# Substitutions in a minibinder against an F420-dependent NADP oxidoreductase

The target is a bacterial coenzyme F420-dependent NADP oxidoreductase.

Target sequence: MGAMKTLGILGAGNLGSQVARAAVAAGLSVVIANARGPESLAELVAELGPAARAADPAEAAEAADLVILCTPLNAYPDLPADQLAGKVLVDATNYYPEFFGAIPELDTRSETTSEFLQSRLPRSIVIKGLNNLGAADLTTDGQPAGSADRRALAVAGDDQDAKSQVVSLIDTLGFDVIDAGALSEGWRFERDQPAYGTRRDADQMRTALSQATR

Starting binder: SDDDSPAAKEMKRRFKEYEKELAELGPEYAKAMRDLYEKYKDDYMSPDTYLGLKEIFEKVKKETGKDVSDFLL

Folding the sequences together gives this model.
Amino acid sequence: MGAMKTLGILGAGNLGSQVARAAVAAGLSVVIANARGPESLAELVAELGPAARAADPAEAAEAADLVILCTPLNAYPDLPADQLAGKVLVDATNYYPEFFGAIPELDTRSETTSEFLQSRLPRSIVIKGLNNLGAADLTTDGQPAGSADRRALAVAGDDQDAKSQVVSLIDTLGFDVIDAGALSEGWRFERDQPAYGTRRDADQMRTALSQATR
Amino acid sequence: SDDDSPAAKEMKRRFKEYEKELAELGPEYAKAMRDLYEKYKDDYMSPDTYLGLKEIFEKVKKETGKDVSDFLL
Repeated sequence: MGAMKTLGILGAGNLGSQVARAAVAAGLSVVIANARGPESLAELVAELGPAARAADPAEAAEAADLVILCTPLNAYPDLPADQLAGKVLVDATNYYPEFFGAIPELDTRSETTSEFLQSRLPRSIVIKGLNNLGAADLTTDGQPAGSADRRALAVAGDDQDAKSQVVSLIDTLGFDVIDAGALSEGWRFERDQPAYGTRRDADQMRTALSQATR
Repeated sequence: SDDDSPAAKEMKRRFKEYEKELAELGPEYAKAMRDLYEKYKDDYMSPDTYLGLKEIFEKVKKETGKDVSDFLL
């Protein structure tokens, strides 16, 4: 039996709403936010039931034991930095200049996308995770712990206690976790790397992470 | 879905431009881009959307020799 946890979700597009669905199904409480305001999420919250509520981003961050970030990178200036201070923040985002335009600051730096997020939120504890599966997979692919061929996801981060909390969350959602190392190792499962996007069990994920090149 | 968000508007704008540019190489590529946008316009933070875009660009490169990734930036 896992402890009840309040999960904050910033971003209520397809990924964020699917994280919410998987989390509620797994017995977690959810506070979800988007840029339009909590009234815009009334239908989703009604679907999710009493374990979920909508809030403004600052309120969702403040209420949460752990926060999942599901926004595009160009929304980072609007993140509630004060309410995220001291919080574990799971970076489920990906850098897609093809969709949202280039971010020249990111393009000229020799850091990973999650290190870029960490540099913008120095008081938060960034763990990269949940960035490398499709939103639909969150509600279709989860399996109980110990299941054969259970799908594995990767995480990266510098804070070991925070990373353990994220590993526990991902296990609760129905996935095995491969620790790729420090936050600087997050490039191994960014876009265009072998570990990105496709379904893999734990051994296949370890292999895919070892095959990363840059 | 955040249909009116700045991110959603930018994605729509870029996909429309890609469709237009790919039409110059063949109508099938423009159609593939339209179909990708319609399938994933609410799923822009997931790998499937990006992998679908990449598949279209790889098909274009294989069939026409043109590397259209340069048009993304």

All structures and binding effects here are computed, not measured.

## R14->H

Problem: How does R14->H, in the binder's first helix, affect binding?

Solution: The variant is predicted to bind worse than the starting design. Arginine lies against target F99, whereas the histidine variant cannot be placed reliably. The shorter side chain may cover that ring less well.

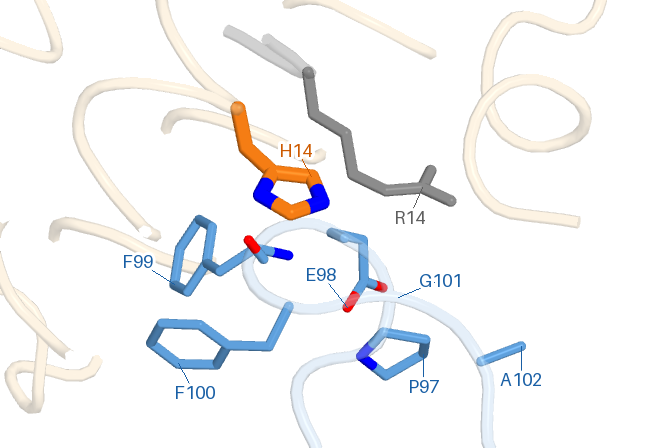
R14->H near target F99 and F100, with the old side chain gray, the new one orange and target residues blue. The close-ups each come from a single predicted structure, whose polar contacts are dashed; the text goes by what most predictions agree on, which may be fewer bonds.

## D2->E

Problem: What follows from D2->E in the binder's N-terminal loop?

Solution: Predicted affinity is about the same, so the starting design stays. A salt bridge with target R36 gives way to a hydrogen bond to its backbone and packing against target A35 and R36, apparently an even trade.

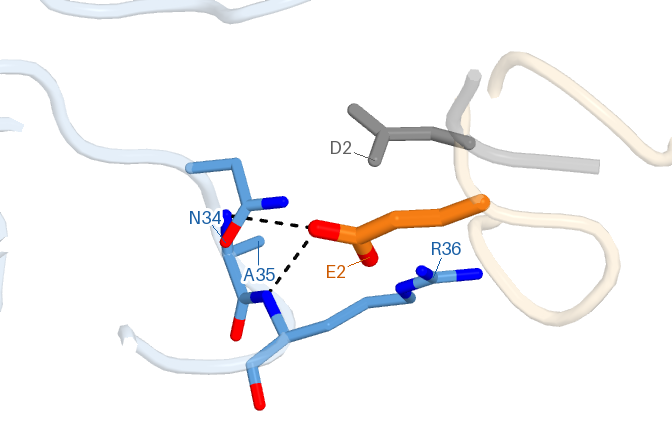
D2->E beside target N34, A35 and R36.

## L73->Y

Problem: What does L73->Y do at the binder's C-terminus?

Solution: The variant is predicted to bind about as well and is not kept. Both side chains rest on target P97, and the ring finds no new partner.

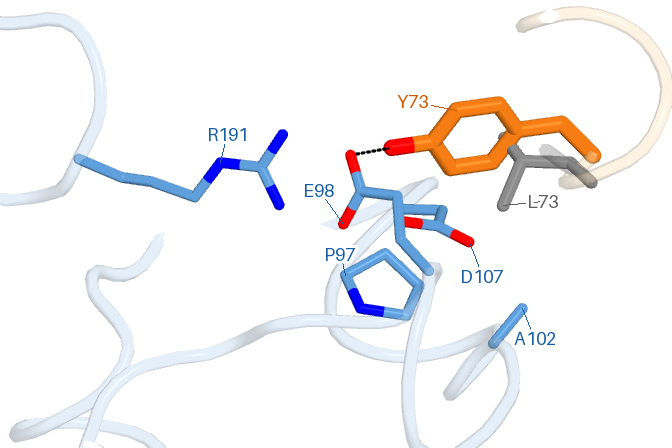
L73->Y near target P97 and E98.

## T49->M

Problem: How does T49->M, in the binder's third helix, fare?

Solution: Predicted affinity is far higher, making this the best design so far. Both residues touch target F99, but the longer, nonpolar methionine may fit the ring more closely. Binder M11 also gains packing against target F99 and F100, while binder M45 shifts from target P72 to C70 and binder L53 leaves F99.

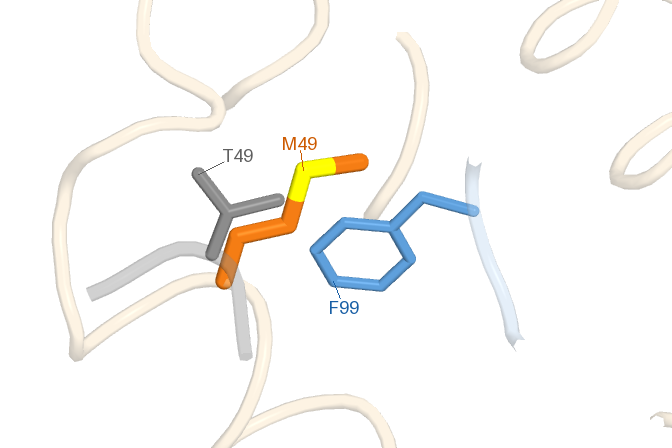
T49->M beside target F99.

## D43->T

Problem: What happens with D43->T, in the loop before the binder's third helix?

Solution: It is expected to reduce affinity greatly, so D43 stays. Either residue touches target N14, while binder M45 slips from target C70 back to P72. These small changes do not explain the size of the loss.

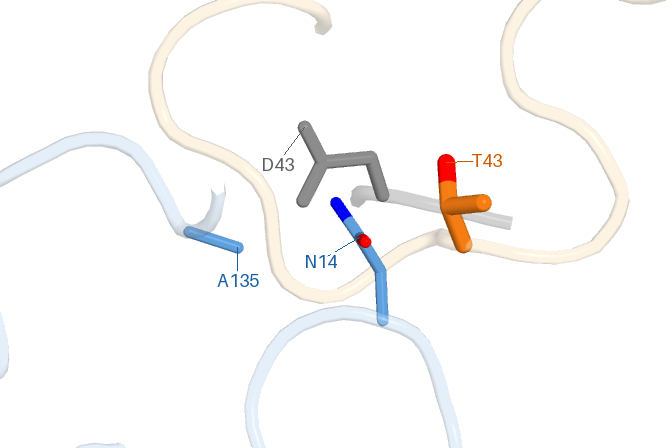
D43->T near target N14 and A135.

## D42->H and P47->T

Problem: How does the binder respond to D42->H in that loop together with P47->T in helix 3?

Solution: It is far less likely to bind, by the model, and neither substitution is kept. Position 42 loses its backbone hydrogen bond with target N14. Proline nestles against target N132, L133, Y196 and G197; threonine retains only L133 and Y196, though it hydrogen-bonds to both. The new bonds may not repay the lost packing, but neither substitution can be blamed alone.

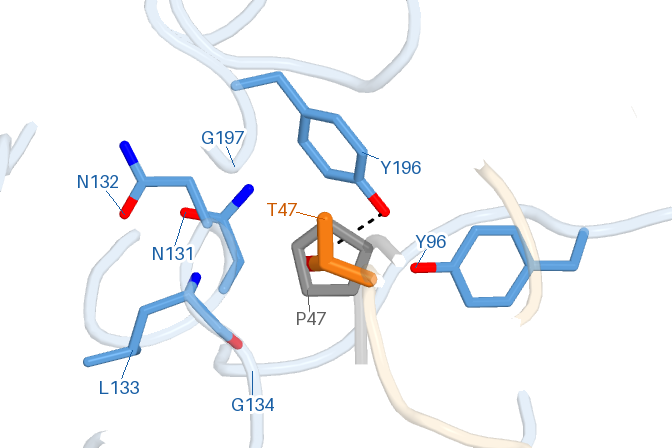
P47->T among target N132, L133, Y196 and G197.

## A30->G and S46->N

Problem: What comes of pairing A30->G in binder helix 2 with S46->N in the following loop?

Solution: The pair is expected to enhance affinity, and both join M49 in the best design so far. Position 30 has no lasting target contact either way. Serine only grazes target Y96, L133 and G134, whereas the longer asparagine settles against G134. Binder Y44 also reaches target Y96, although binder S1 and D42 lose backbone hydrogen bonds. N46 seems the likelier contributor, but its effect is not isolated.

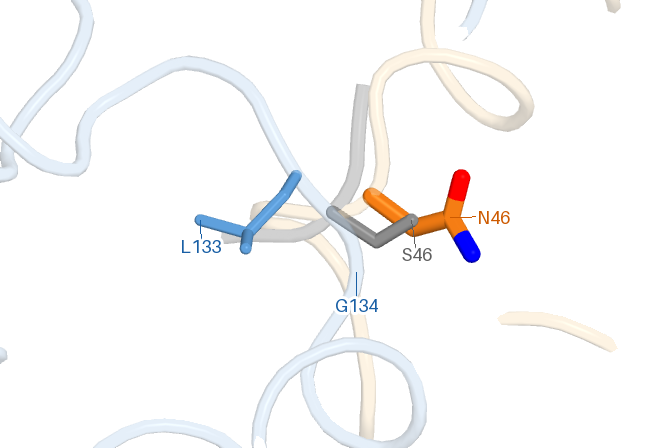
S46->N beside target L133 and G134.

## M49->L

Problem: What is the effect of M49->L in binder helix 3?

Solution: Predicted affinity is far lower, so methionine remains. Leucine still meets target F99, but binder M11 and Y44 lose their packing on that ring, and Y44 also leaves target Y96. An unbranched, flexible chain may accommodate these neighbours better than branched leucine or threonine.

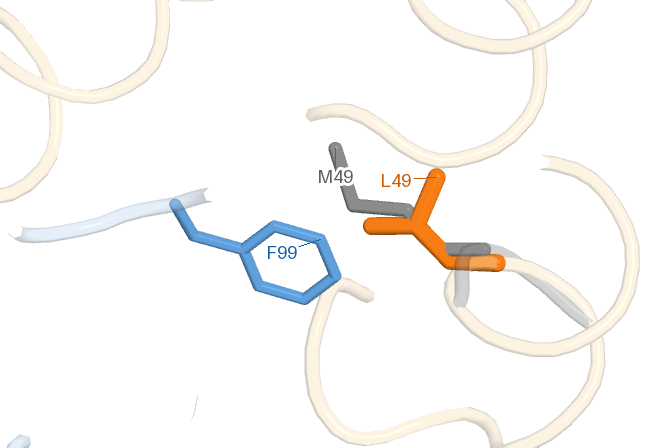
M49->L beside target F99.

## D42->L

Problem: How does the binder loop take D42->L?

Solution: The variant is predicted to bind far worse and is dropped. Aspartate only brushes target N14 here, and leucine yields no dependable bound structure. Contacts offer little explanation, though aspartate might help shape the loop.

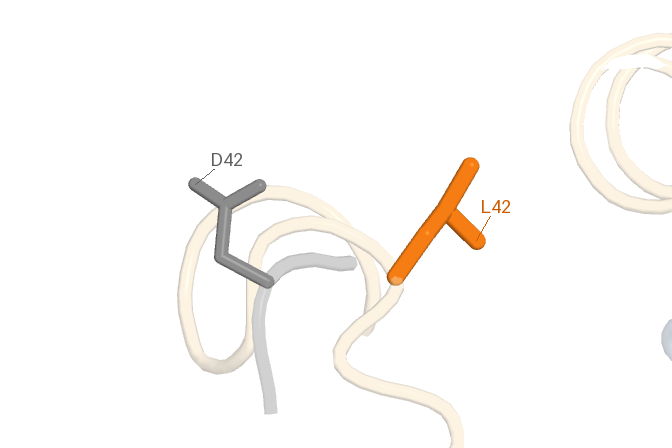
D42->L, with the variant laid onto the earlier design's pose and no target residue close enough to draw.

## L53->N

Problem: What does L53->N change in binder helix 3?

Solution: It is expected to reduce affinity sharply, so L53 is retained. Leucine lies against target E98, while asparagine touches target F99 instead. A polar amide is probably a poor replacement for a nonpolar surface beside that ring.

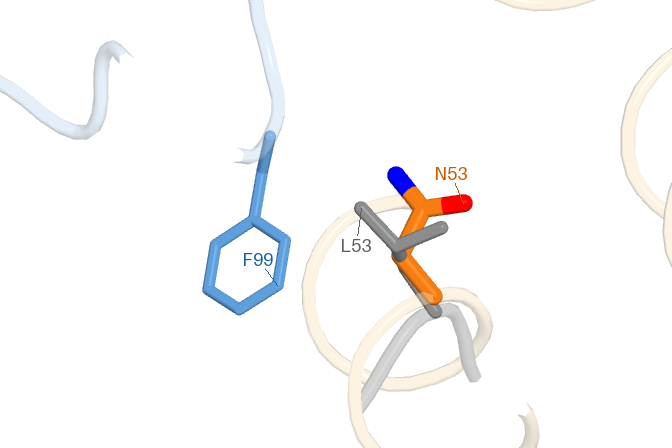
L53->N near target F99, with the old binder laid onto the new pose.

## R14->Y

Problem: How does R14->Y in binder helix 1 compare with the best design so far?

Solution: The variant is less likely to bind, by the model, and is set aside. The binder sits differently: arginine's contact with target F99 is replaced by tyrosine packing against target F100 and G101 and hydrogen-bonding to the F100 backbone. Together with the histidine result, this suggests that a long, flexible, charged chain suits the position better than a ring.

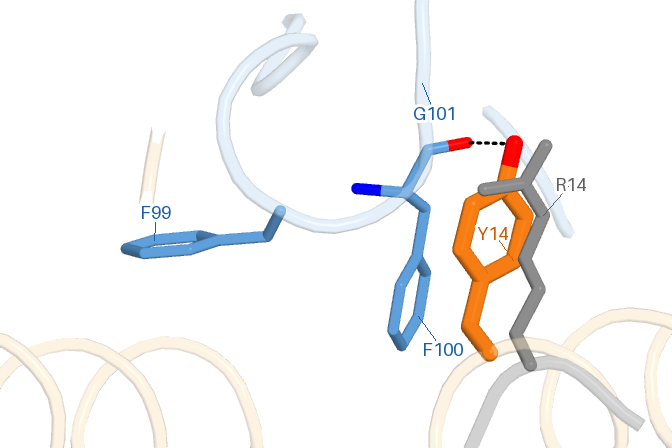
R14->Y near target F99, F100 and G101, with the old binder laid onto the new pose.

## M45->N

Problem: What results from M45->N, in the loop before binder helix 3?

Solution: The variant is predicted to bind better and becomes the best design so far. Methionine touches target L15 and T93. Asparagine keeps L15 and forms hydrogen bonds to target N94 and the backbone of target A92. Its amide can both donate and accept such bonds, probably satisfying polar groups that methionine leaves unused.

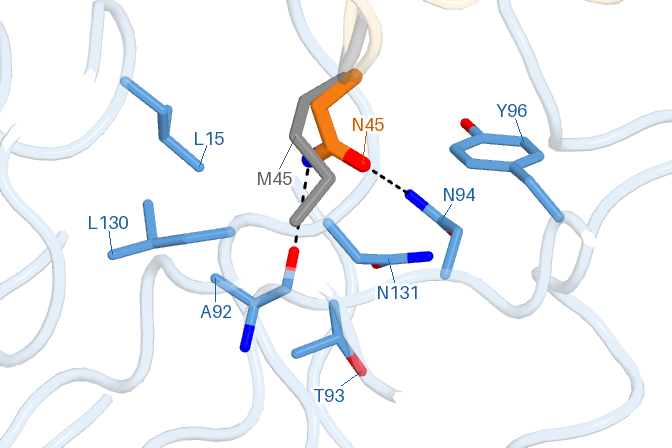
M45->N among target L15, A92, T93 and N94.

## Y44->M

Problem: How does Y44->M, in the same binder loop, turn out?

Solution: Predicted affinity is much lower, and Y44 stays. Tyrosine spans target P72, Y96, F99 and F100, but methionine reaches only F100. Losing the broad ring in this aromatic cluster seems to outweigh a hydrogen bond gained between binder Y50 and target R191.

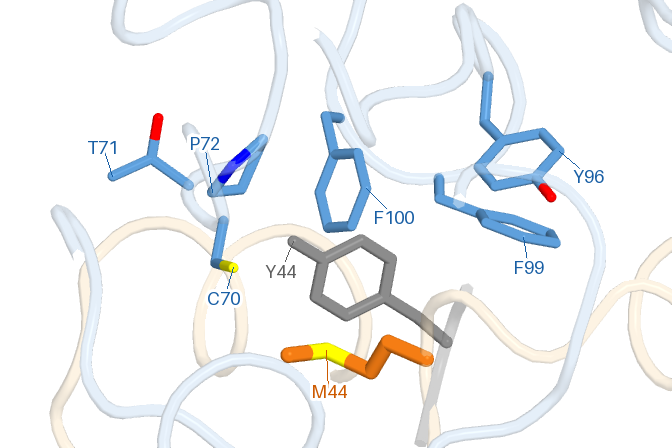
Y44->M among target P72, Y96, F99 and F100.

## E10->R

Problem: What does the charge reversal E10->R do in binder helix 1?

Solution: By the model, the variant is far less likely to bind, so E10 is kept. Glutamate touches target F100, and arginine adds target F99 and G101. Other contacts appear too, but binder Y44 loses target Y96 and F99, and binder L51 loses target Y196. The larger, positive residue may disturb more valuable packing than it creates.

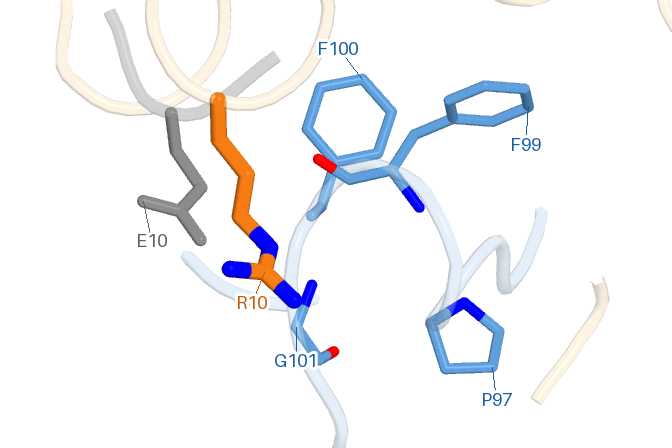
E10->R near target F99, F100 and G101.

## Y44->F

Problem: What happens when Y44->F removes a hydroxyl from the binder loop?

Solution: The variant is predicted to bind far worse and is discarded. Tyrosine contacts target P72, Y96, F99 and F100, while phenylalanine gives no trustworthy placement of the binder. A ring alone appears insufficient, although the hydroxyl shows no hydrogen bond to the target that would explain why.

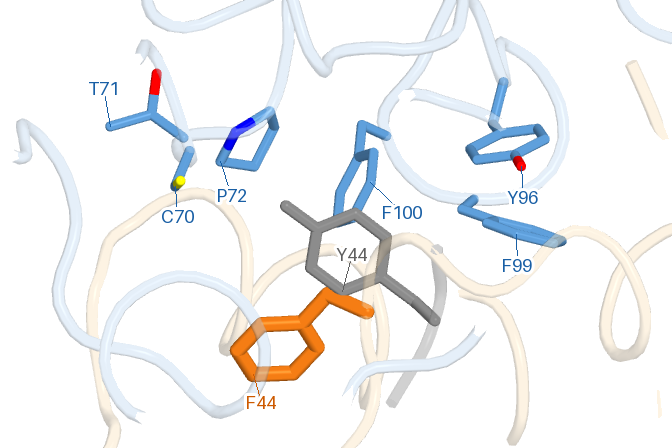
Y44->F near target P72, Y96, F99 and F100, with the variant laid onto the earlier design's pose.

## What this target wants from a binder

The best design overall carries A30->G, M45->N, S46->N and T49->M. It is predicted to bind far better than the start, with a confidently modelled interface.

Final binder: SDDDSPAAKEMKRRFKEYEKELAELGPEYGKAMRDLYEKYKDDYNNPDMYLGLKEIFEKVKKETGKDVSDFLL

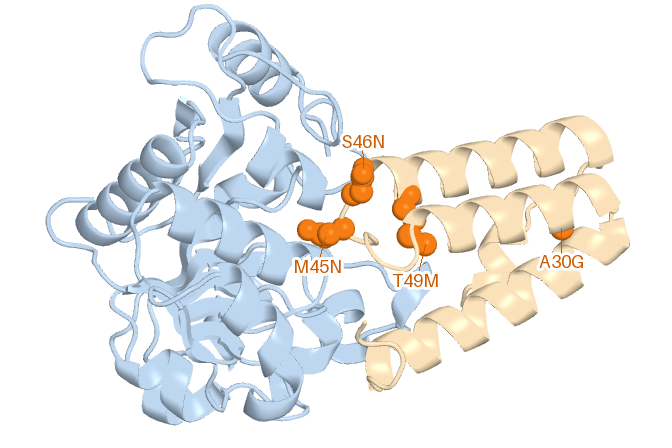
The final complex, with the target pale blue, the binder pale orange and side chains that differ from the start as orange spheres.

The predictions favor close packing around target F99 and F100, with tyrosine at binder position 44, flexible methionine at 49, and E10 and R14 retained. Binder A7, M11 and F15 complete this surface, while Y18 and nonpolar L53 meet target E98.

In the binder loop, they favor a small amide at 45 for target A92 and N94, and aspartates at 42 and 43. N46 is supported only in combination with G30. In helix 3, binder P47 and L51 lie against target Y196, and binder Y50 and K54 engage target D192 through a hydrogen bond and a salt bridge, though none of these is varied alone.

The predictions argue against histidine or tyrosine at binder position 14, arginine at 10, branched residues at 49, asparagine at 53, and even a conservative replacement of Y44. Extra contacts alone do not ensure higher predicted affinity, especially when existing packing is lost.